Nanobody Design Against a DUF192 Domain-Containing Protein

Target, a DUF192 domain-containing protein from Alphaproteobacteria: MPSQMRLRSGLTALAGALSLLAACAQQPAAQEAATRAAPAGPASAPAAGAIGNPPAGFEALETVTPAGRARFFVEIADTDAEREKGLMFRKEVPPDRGMLFDFKTPREVAFWMKNTLIPLDIIYIRADGTVLSIARNTTPLSEAPIPSGGPILGVLELAGGRAGEIGLMPGDRIEHRIFKRD

Starting nanobody, numbered sequentially along the chain: QVQLQESGGGLVQAGGSLRLSCAASGNISSLLLMGWYRQAPGKERELVASIFSNGSTLYADSVKGRFTISRDNAKNTVYLQMNSLKPEDTAVYYCAALRDTGSRWRDLSDDYIDYWGQGTQVTVSS

This is the structural model for those sequences.
């Protein structure tokens, strides 16, 4: 049964092109992010959250999980035009940044990755601040719709893989002013 | 600019099956999704099932496992196969369609549906 041995030898022979590629940047991040979140030190690690005051044009937001809190500085999309555009055309989203869509009233929606050049985690959030569902590491430029699966008040978009790195799951809490309206 | 024509409604005994059809015509290349809503007497219209342009589907909890939505792209027709029908499935069933607007998102509430069919009655007798 020689085919398995040749496949393993063939894969190692491609190491030259492999050293340039994604082995450093892409596959380990999604699974390795959850592992890194687990061994993070007692204070927040730089990869796990933002430190200090939000820059101009940003607001602080925290995720709350059994693994702890992670802090982000988010742009707010709260007008029709801002929500329609979202993170279209962005070439990167730093690990401590994101965008929070404020829909003002609960509604069931679908999102897609139209004109979106980088992978995102799309996090659907109920009016009480609990996560309804997460579309992880979405495919850039895909026009495949991603339904929320129920009424939501907000959507948090992070760099693809970030939700996994911080251990965020459905049912966990997002703390931000839009979920605290009286 | 899009027209939706339902067919396949009728009277059926509890436990039976029906298949609804919705043929779409007009500027159908712009559609994001097609789907089925229903309105029982005295109740609000509710989503039953949707099929998106990429083939993804969404179902109301009350119909999961019993209803299946599908599409025939060659005929521009969406089907709702309704199995194990119950008297509480009695309603007018409406075909619905929602346009792709170039946005990152769309609202799926019935107030935001772009095109409606005329409705077809489904009656499930006990």
């Amino acid at each position: 049964m020689p085919s398995q041995m040749r496949l393993r030898s063939g894969l190692t022979a491609l190491a030259g092109a492999l050293s340039l590629l994604a082995a450093c940047a892409q596959q380990p991040a999604a699974q390795e992010a959850a592992t890194r979140a687990a061994p993070a030190g007692p204070a927040s690690a730089p990869a796990a959250g933002a430190i200090g005051n939000p820059p101009a044009g940003f607001e602080a937001l925290e995720t709350v999980t059994p693994a702890g809190r992670a802090r982000f500085f988010v742009e707010i999309a709260d007008t029709d035009a801002e929500r329609e555009k979202g993170l279209m055309f962005r070439k990167e989203v730093p690990p401590d940044r994101g965008m929070l869509f404020d829909f003002k009233t609960p509604r069931e929606v679908a999102f897609w990755m139209k004109n979106t050049l980088i992978p995102l985690d799309i996090i659907y959030i109920r009016a009480d601040g609990t996560v309804l569902s997460i579309a992880r590491n979405t495919t850039p430029l895909s026009e495949a719709p991603i339904p929320s699966g129920g009424p939501i008040l907000g959507v948090l978009e992070l760099a693809g893989g970030r939700a996994g790195e911080i251990g965020l799951m459905p049912g966990d809490r997002i703390e931000h002013r839009i979920f605290k309206r009286d | 600019q899009v027209q939706l024509q339902e067919s396949g409604g009728g009277l059926v005994q509890a436990g039976g099956s029906l298949r609804l059809s919705c043929a779409a015509s007009g500027n159908i290349s712009s559609l994001l999704l097609m789907g089925w809503y229903r309105q029982a007497p005295g109740k609000e219209r509710e989503l039953v099932a949707s099929i998106f342009s990429n083939g993804s589907t969404l179902y109301a909890d009350s119909v999961k496992g019993r209803f299946t939505i599908s599409r025939d792209n060659a005929k521009n027709t969406v089907y709702l196969q309704m199995n194990s029908l119950k008297p509480e499935d009695t309603a007018v069933y409406y075909c619905a369609a929602l346009r792709d607007t170039g946005s990152r998102w769309r609202d799926l509430s019935d107030d935001y549906i772009d095109y409606w069919g005329q409705g077809t009655q489904v009656t499930v007798s006990s």

All structures and effects on binding here are computed predictions, presumably sensible estimates, and none has been measured.

Round 1. Problem: What do Arg104Ser, Trp105Phe and Leu108Ile do in the binder's CDR3? Solution: They score below the starting design, which remains the running best. Ser104 lacks arginine's salt bridge to target Glu157 and its packing against Met88 and Phe111. Phe105 keeps the aromatic contacts but drops a hydrogen bond to the target's Arg83 backbone, while Ile108 behaves like leucine. The pose also moves.

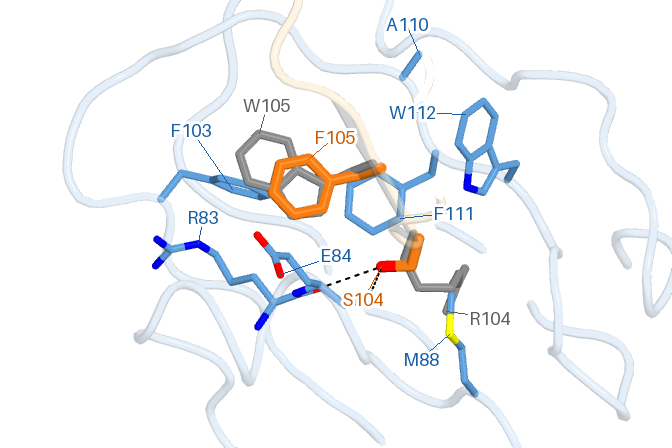
Arg104Ser and Trp105Phe near target Arg83, Glu84 and Phe111, with old side chains gray, new ones orange and target residues blue. In every panel, a dashed line is a polar contact in that particular model; the description keeps to bonds found in a majority of the models.

Round 2. Problem: How do Ser103Tyr, Trp105Gln and Leu108Asn fare? Solution: The calculation strongly disfavors them and finds no reliable pose. Trp105 lay against target Phe103, Val109 and Phe111, and Leu108 against Val109, so polar replacements plausibly suit this greasy surface poorly.

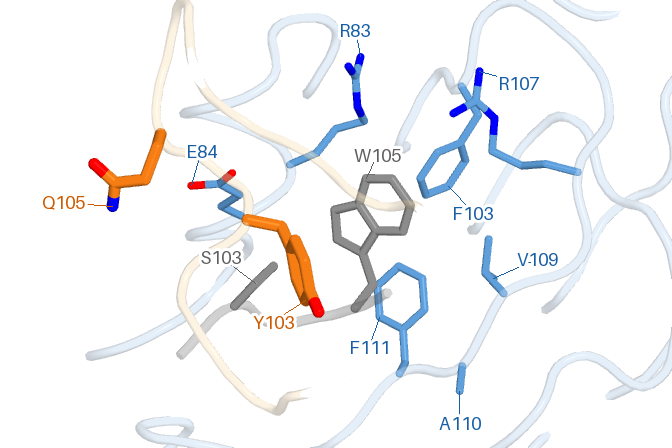
Trp105Gln and Ser103Tyr, laid onto the earlier pose, near target Glu84, Phe103 and Phe111.

Round 3. Problem: What does Ser103Pro do alone? Solution: It brings a predicted loss. Proline keeps serine's contacts and adds target Met88, but the binder's neighboring Arg104 loses its backbone hydrogen bond to Glu84 and its packing on Phe111. The rigid ring probably distorts the loop.

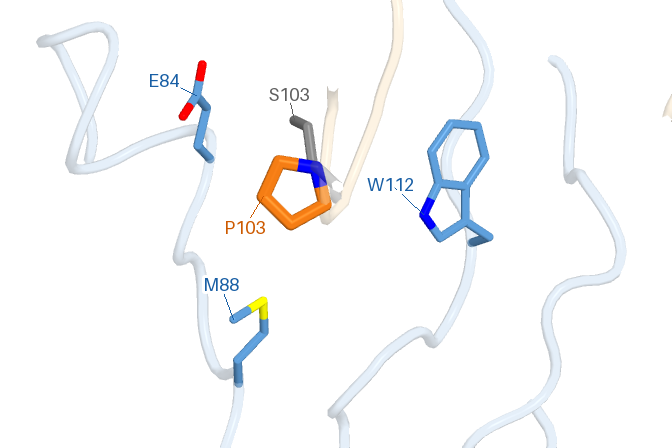
Ser103Pro beside target Glu84, Met88 and Trp112.

Round 4. Problem: How does Arg104Ser fare by itself? Solution: It scores below the running best. Serine hydrogen-bonds to the backbone of target Arg83 and Glu84, but the Glu157 salt bridge and arginine's packing vanish, and the pose changes. Length and positive charge both seem useful here.

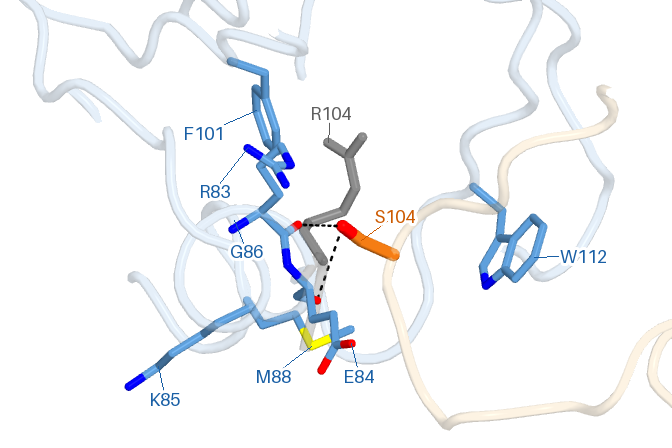
Arg104Ser among target Arg83, Glu84, Met88 and Trp112.

Round 5. Problem: What follows from Asp107Ser in CDR3? Solution: A predicted gain makes this the running best. Aspartate formed a salt bridge with target Arg107, which serine only grazes. The binder's Tyr112 now packs against that arginine and hydrogen-bonds to it, apparently a better arrangement than the charge pair.

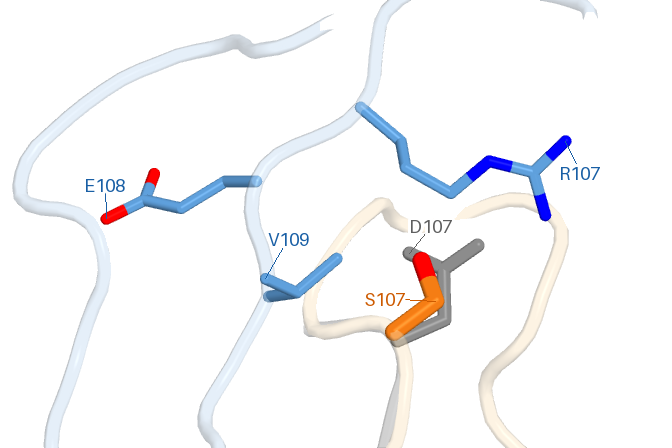
Asp107Ser beside target Arg107, Glu108 and Val109.

Round 6. Problem: What about Leu58Gly in CDR2, with Arg106Asn and Ser107Ile? Solution: The predicted loss is large, and the pose is uncertain. Glycine has no side chain to replace leucine's contact with target Pro147, and asparagine may be too short to cover Trp112 as arginine did. The three effects cannot be separated.

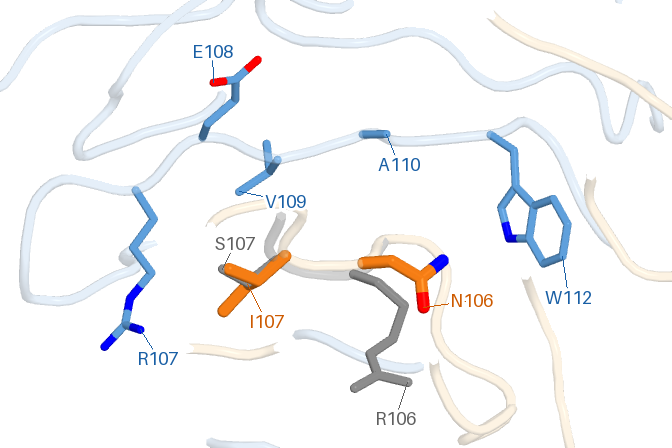
Arg106Asn and Ser107Ile near target Arg107, Ala110 and Trp112.

Round 7. Problem: How do Leu32Tyr in CDR1, Ser56Thr in CDR2 and Arg104Tyr compare? Solution: They score far below the running best. Tyr104 packs widely but trades the salt bridge with target Glu157 for a neutral hydrogen bond and loses the bond to Thr116. Tyr32 still meets target Trp112, but the binder's Arg106 stops packing there, and Thr56 only brushes Pro145. Extra packing may not make up for charge.

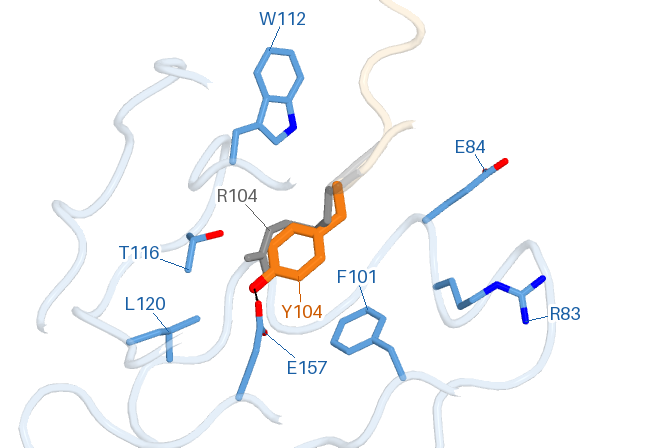
Arg104Tyr near target Phe101, Thr116 and Glu157.

Round 8. Problem: What happens with Gly102Leu, Arg106Lys and Ser109Asp in CDR3? Solution: The set is heavily disfavored by the calculation. Lys106 preserves arginine's contacts, Leu102 hardly reaches the target, and Asp109 adds packing on target Arg107. Elsewhere, binder Trp105 gains Arg107 but loses its bond to Arg83, and Leu58 leaves Pro147. These modest changes do not readily explain so large a loss.

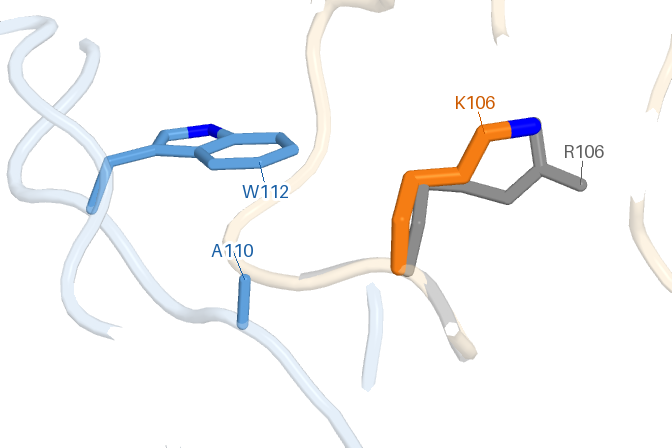
Arg106Lys beside target Ala110 and Trp112.

Round 9. Problem: What comes of Asn54Ser in CDR2, with Trp105Tyr and Ser109Asp? Solution: The calculation favors them, and all three enter the running best. Tyr105 keeps the packing on target Phe103, Val109 and Phe111, adds Glu84, and hydrogen-bonds to Arg83 itself where tryptophan bonded to its backbone. Asp109 settles against the oppositely charged Arg107, while position 54 stays peripheral. No substitution can claim the gain alone.

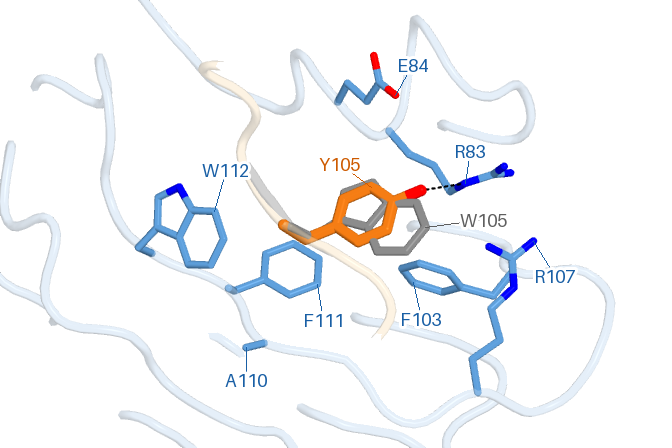
Trp105Tyr among target Arg83, Glu84, Phe103 and Phe111.

Round 10. Problem: How do Ser56Thr, Ser103Arg and Asp109Ser fare? Solution: They score below the running best. Arg103 gains a salt bridge with target Glu84 but gives up the hydrogen bond to Trp112. Thr56 loosens from Pro145, and Ser109 loses its hold on Arg107 and Glu108. The new charge pair apparently cannot repay these losses.

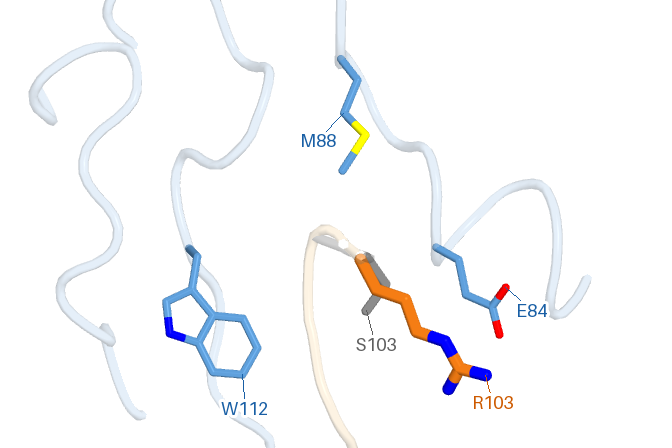
Ser103Arg beside target Glu84, Met88 and Trp112.

Round 11. Problem: What do Gly102Ile, Arg104Trp and Leu108Lys do? Solution: A steep predicted loss follows, with no trustworthy pose. Tryptophan cannot form a salt bridge with target Glu157, lysine brings charge to the contact with Val109, and isoleucine restricts a flexible backbone position. Any of these could contribute.

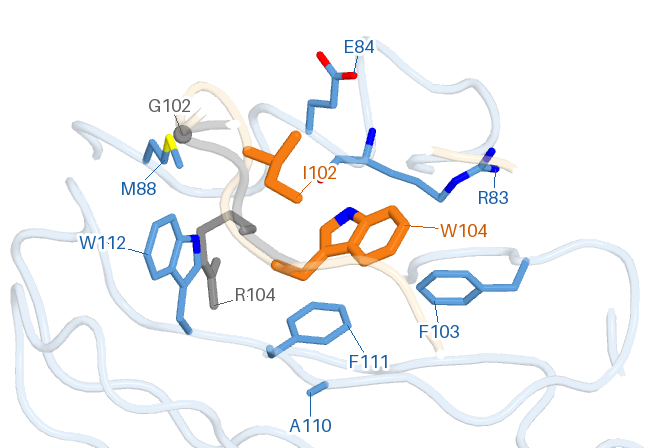
Arg104Trp and Gly102Ile near target Glu84, Met88 and Trp112.

Round 12. Problem: What is the effect of Phe52Trp in CDR2, with Ser103Leu and Tyr112Trp in CDR3? Solution: The variant scores well below the running best. Trp52 adds contact with target Trp112, and Leu103 keeps serine's contacts. The binder's new Trp112, however, loses tyrosine's hydrogen bond and packing with target Arg107, a plausible cause of the loss and the altered pose.

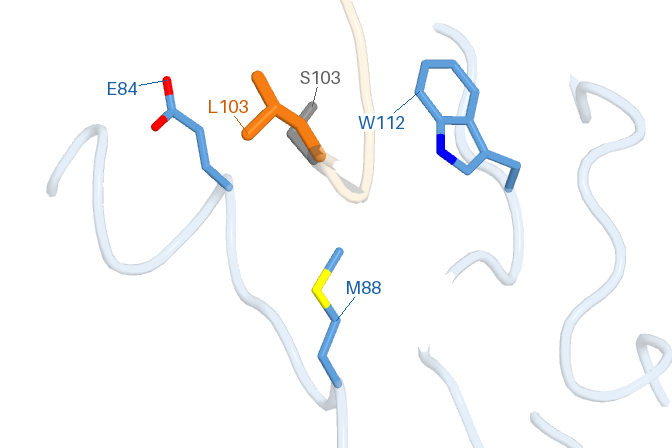
Ser103Leu beside target Glu84, Met88 and Trp112.

Round 13. Problem: How do Arg104Ser, Tyr105Phe and Tyr112Arg combine? Solution: They are strongly disfavored. Ser104 again forfeits the salt bridge to target Glu157, and Phe105 lacks the hydroxyl to bond with Arg83. Arg112 puts a positive charge near target Arg107, where repulsion is likely.

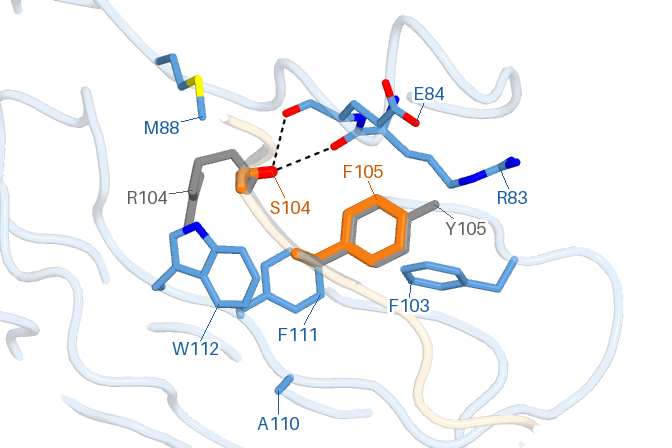
Arg104Ser and Tyr105Phe near target Arg83, Glu84 and Phe111.

Round 14. Problem: What does Tyr112Ile do alone? Solution: It causes a large predicted loss. Isoleucine makes no lasting target contact, the pose moves, and binder Tyr105 comes off target Val109. Tyrosine's packing and hydrogen bond with target Arg107 thus appear to steady the wider interface.

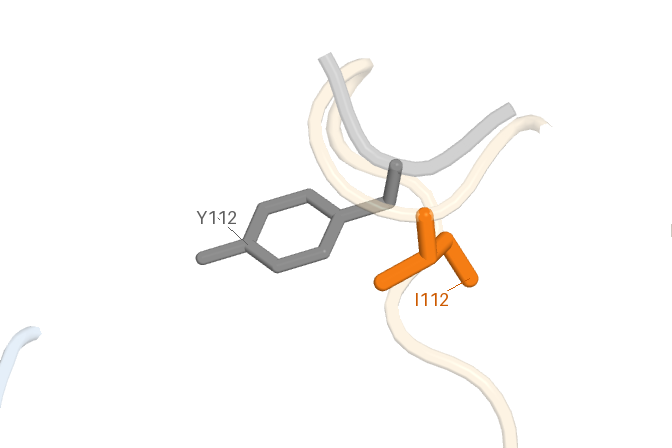
Tyr112Ile, with the old binder laid onto the new pose and no target residue near enough to draw.

Round 15. Problem: What about Met34Val in CDR1, Leu58Ile in CDR2 and Asp110Ala in CDR3? Solution: They score above the running best and are carried forward. Ile58 meets target Pro147 as leucine did, positions 34 and 110 have no stable contact before or after, and binder Ser56 slips off Pro145. The contacts leave this gain unexplained.

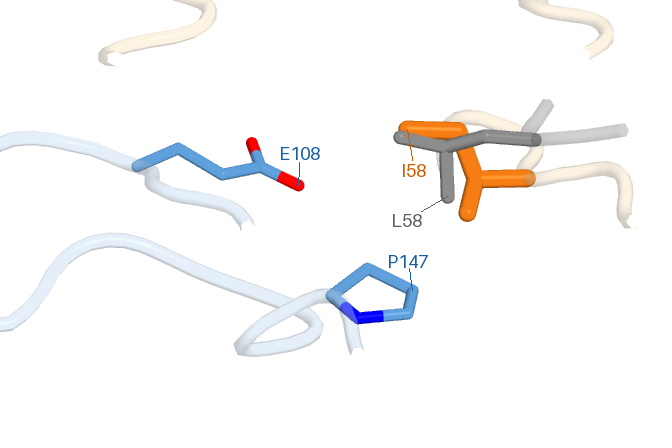
Leu58Ile near target Glu108 and Pro147.

Round 16. Problem: How do Leu33Met in CDR1 and Phe52Trp and Thr57Arg in CDR2 fare? Solution: They yield a predicted gain and join the running best. Trp52 keeps target Ala110 and Pro145 and reaches Trp112, while Met33 and Arg57 make no consistent contact. Binder Ser56 and Ile58 gain Pro145, and Asp100 no longer sits near the like-charged Glu143. Broader packing may help, and Phe52Trp's presence here suggests its companions drove the loss in round 12.

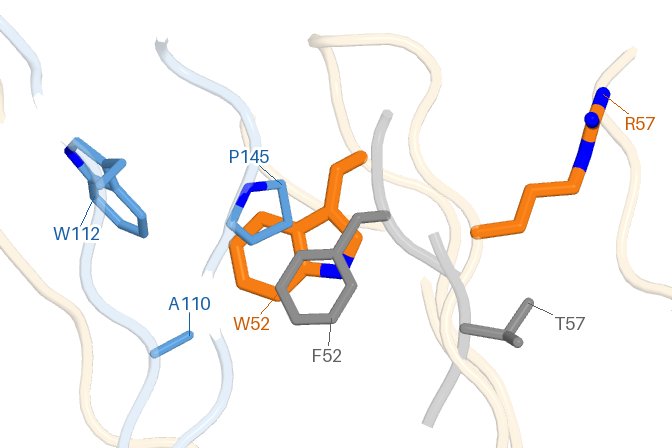
Phe52Trp and Thr57Arg near target Ala110, Trp112 and Pro145.

Round 17. Problem: What results from Arg104Lys, Tyr105Asp and Arg106His? Solution: They score far below the running best. Lys104 retains the salt bridge to target Glu157, and His106 keeps arginine's contacts. Asp105 loses Arg83, Glu84 and Val109 and puts a charge against Phe103 and Phe111, making it the likeliest cause. Binder Trp52 also leaves target Trp112.

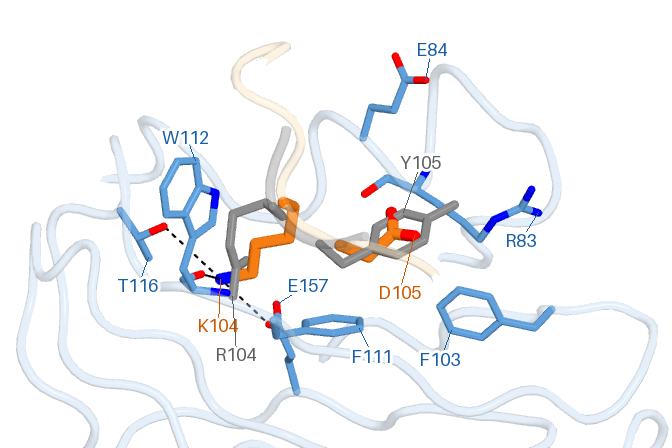
Arg104Lys and Tyr105Asp near target Arg83, Phe111 and Glu157.

The best design overall comes from round 16 and scores far above the start, with a confidently predicted interface: QVQLQESGGGLVQAGGSLRLSCAASGNISSLLMVGWYRQAPGKERELVASIWSSGSRIYADSVKGRFTISRDNAKNTVYLQMNSLKPEDTAVYYCAALRDTGSRYRSLDADYIDYWGQGTQVTVSS

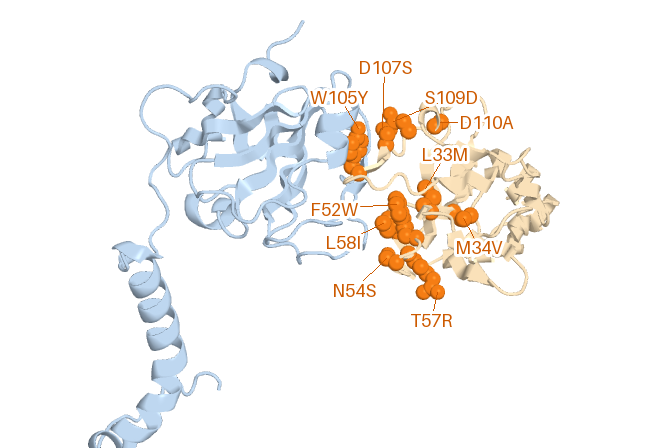
The final complex, with the target pale blue, the binder pale orange and side chains that differ from the start as orange spheres.

For this target, the predictions favor a CDR3 that hydrogen-bonds along the backbone of target Glu108, Ala110 and Trp112. Binder position 104 wants a long, positive side chain, with arginine best supported, to reach target Glu157. Position 105 suits an aromatic that also donates a hydrogen bond, such as tyrosine, against target Arg83, Phe103, Val109 and Phe111. Target Arg107 is best met by binder Tyr112, with serine at 107 and perhaps aspartate at 109. On thinner evidence, binder Leu108 suits target Val109, and Leu32, Trp52, Ile58 and Arg106 cover the surface formed by target Trp112, Pro145 and Pro147.

The predictions most clearly disfavor proline at binder position 103, serine at 104 and isoleucine at 112. Judging only from combined substitutions, they also argue against bulk at 102 or 103, aromatics at 104, small or nonaromatic polar residues at 105, polar residues at 108, and tryptophan or arginine at 112.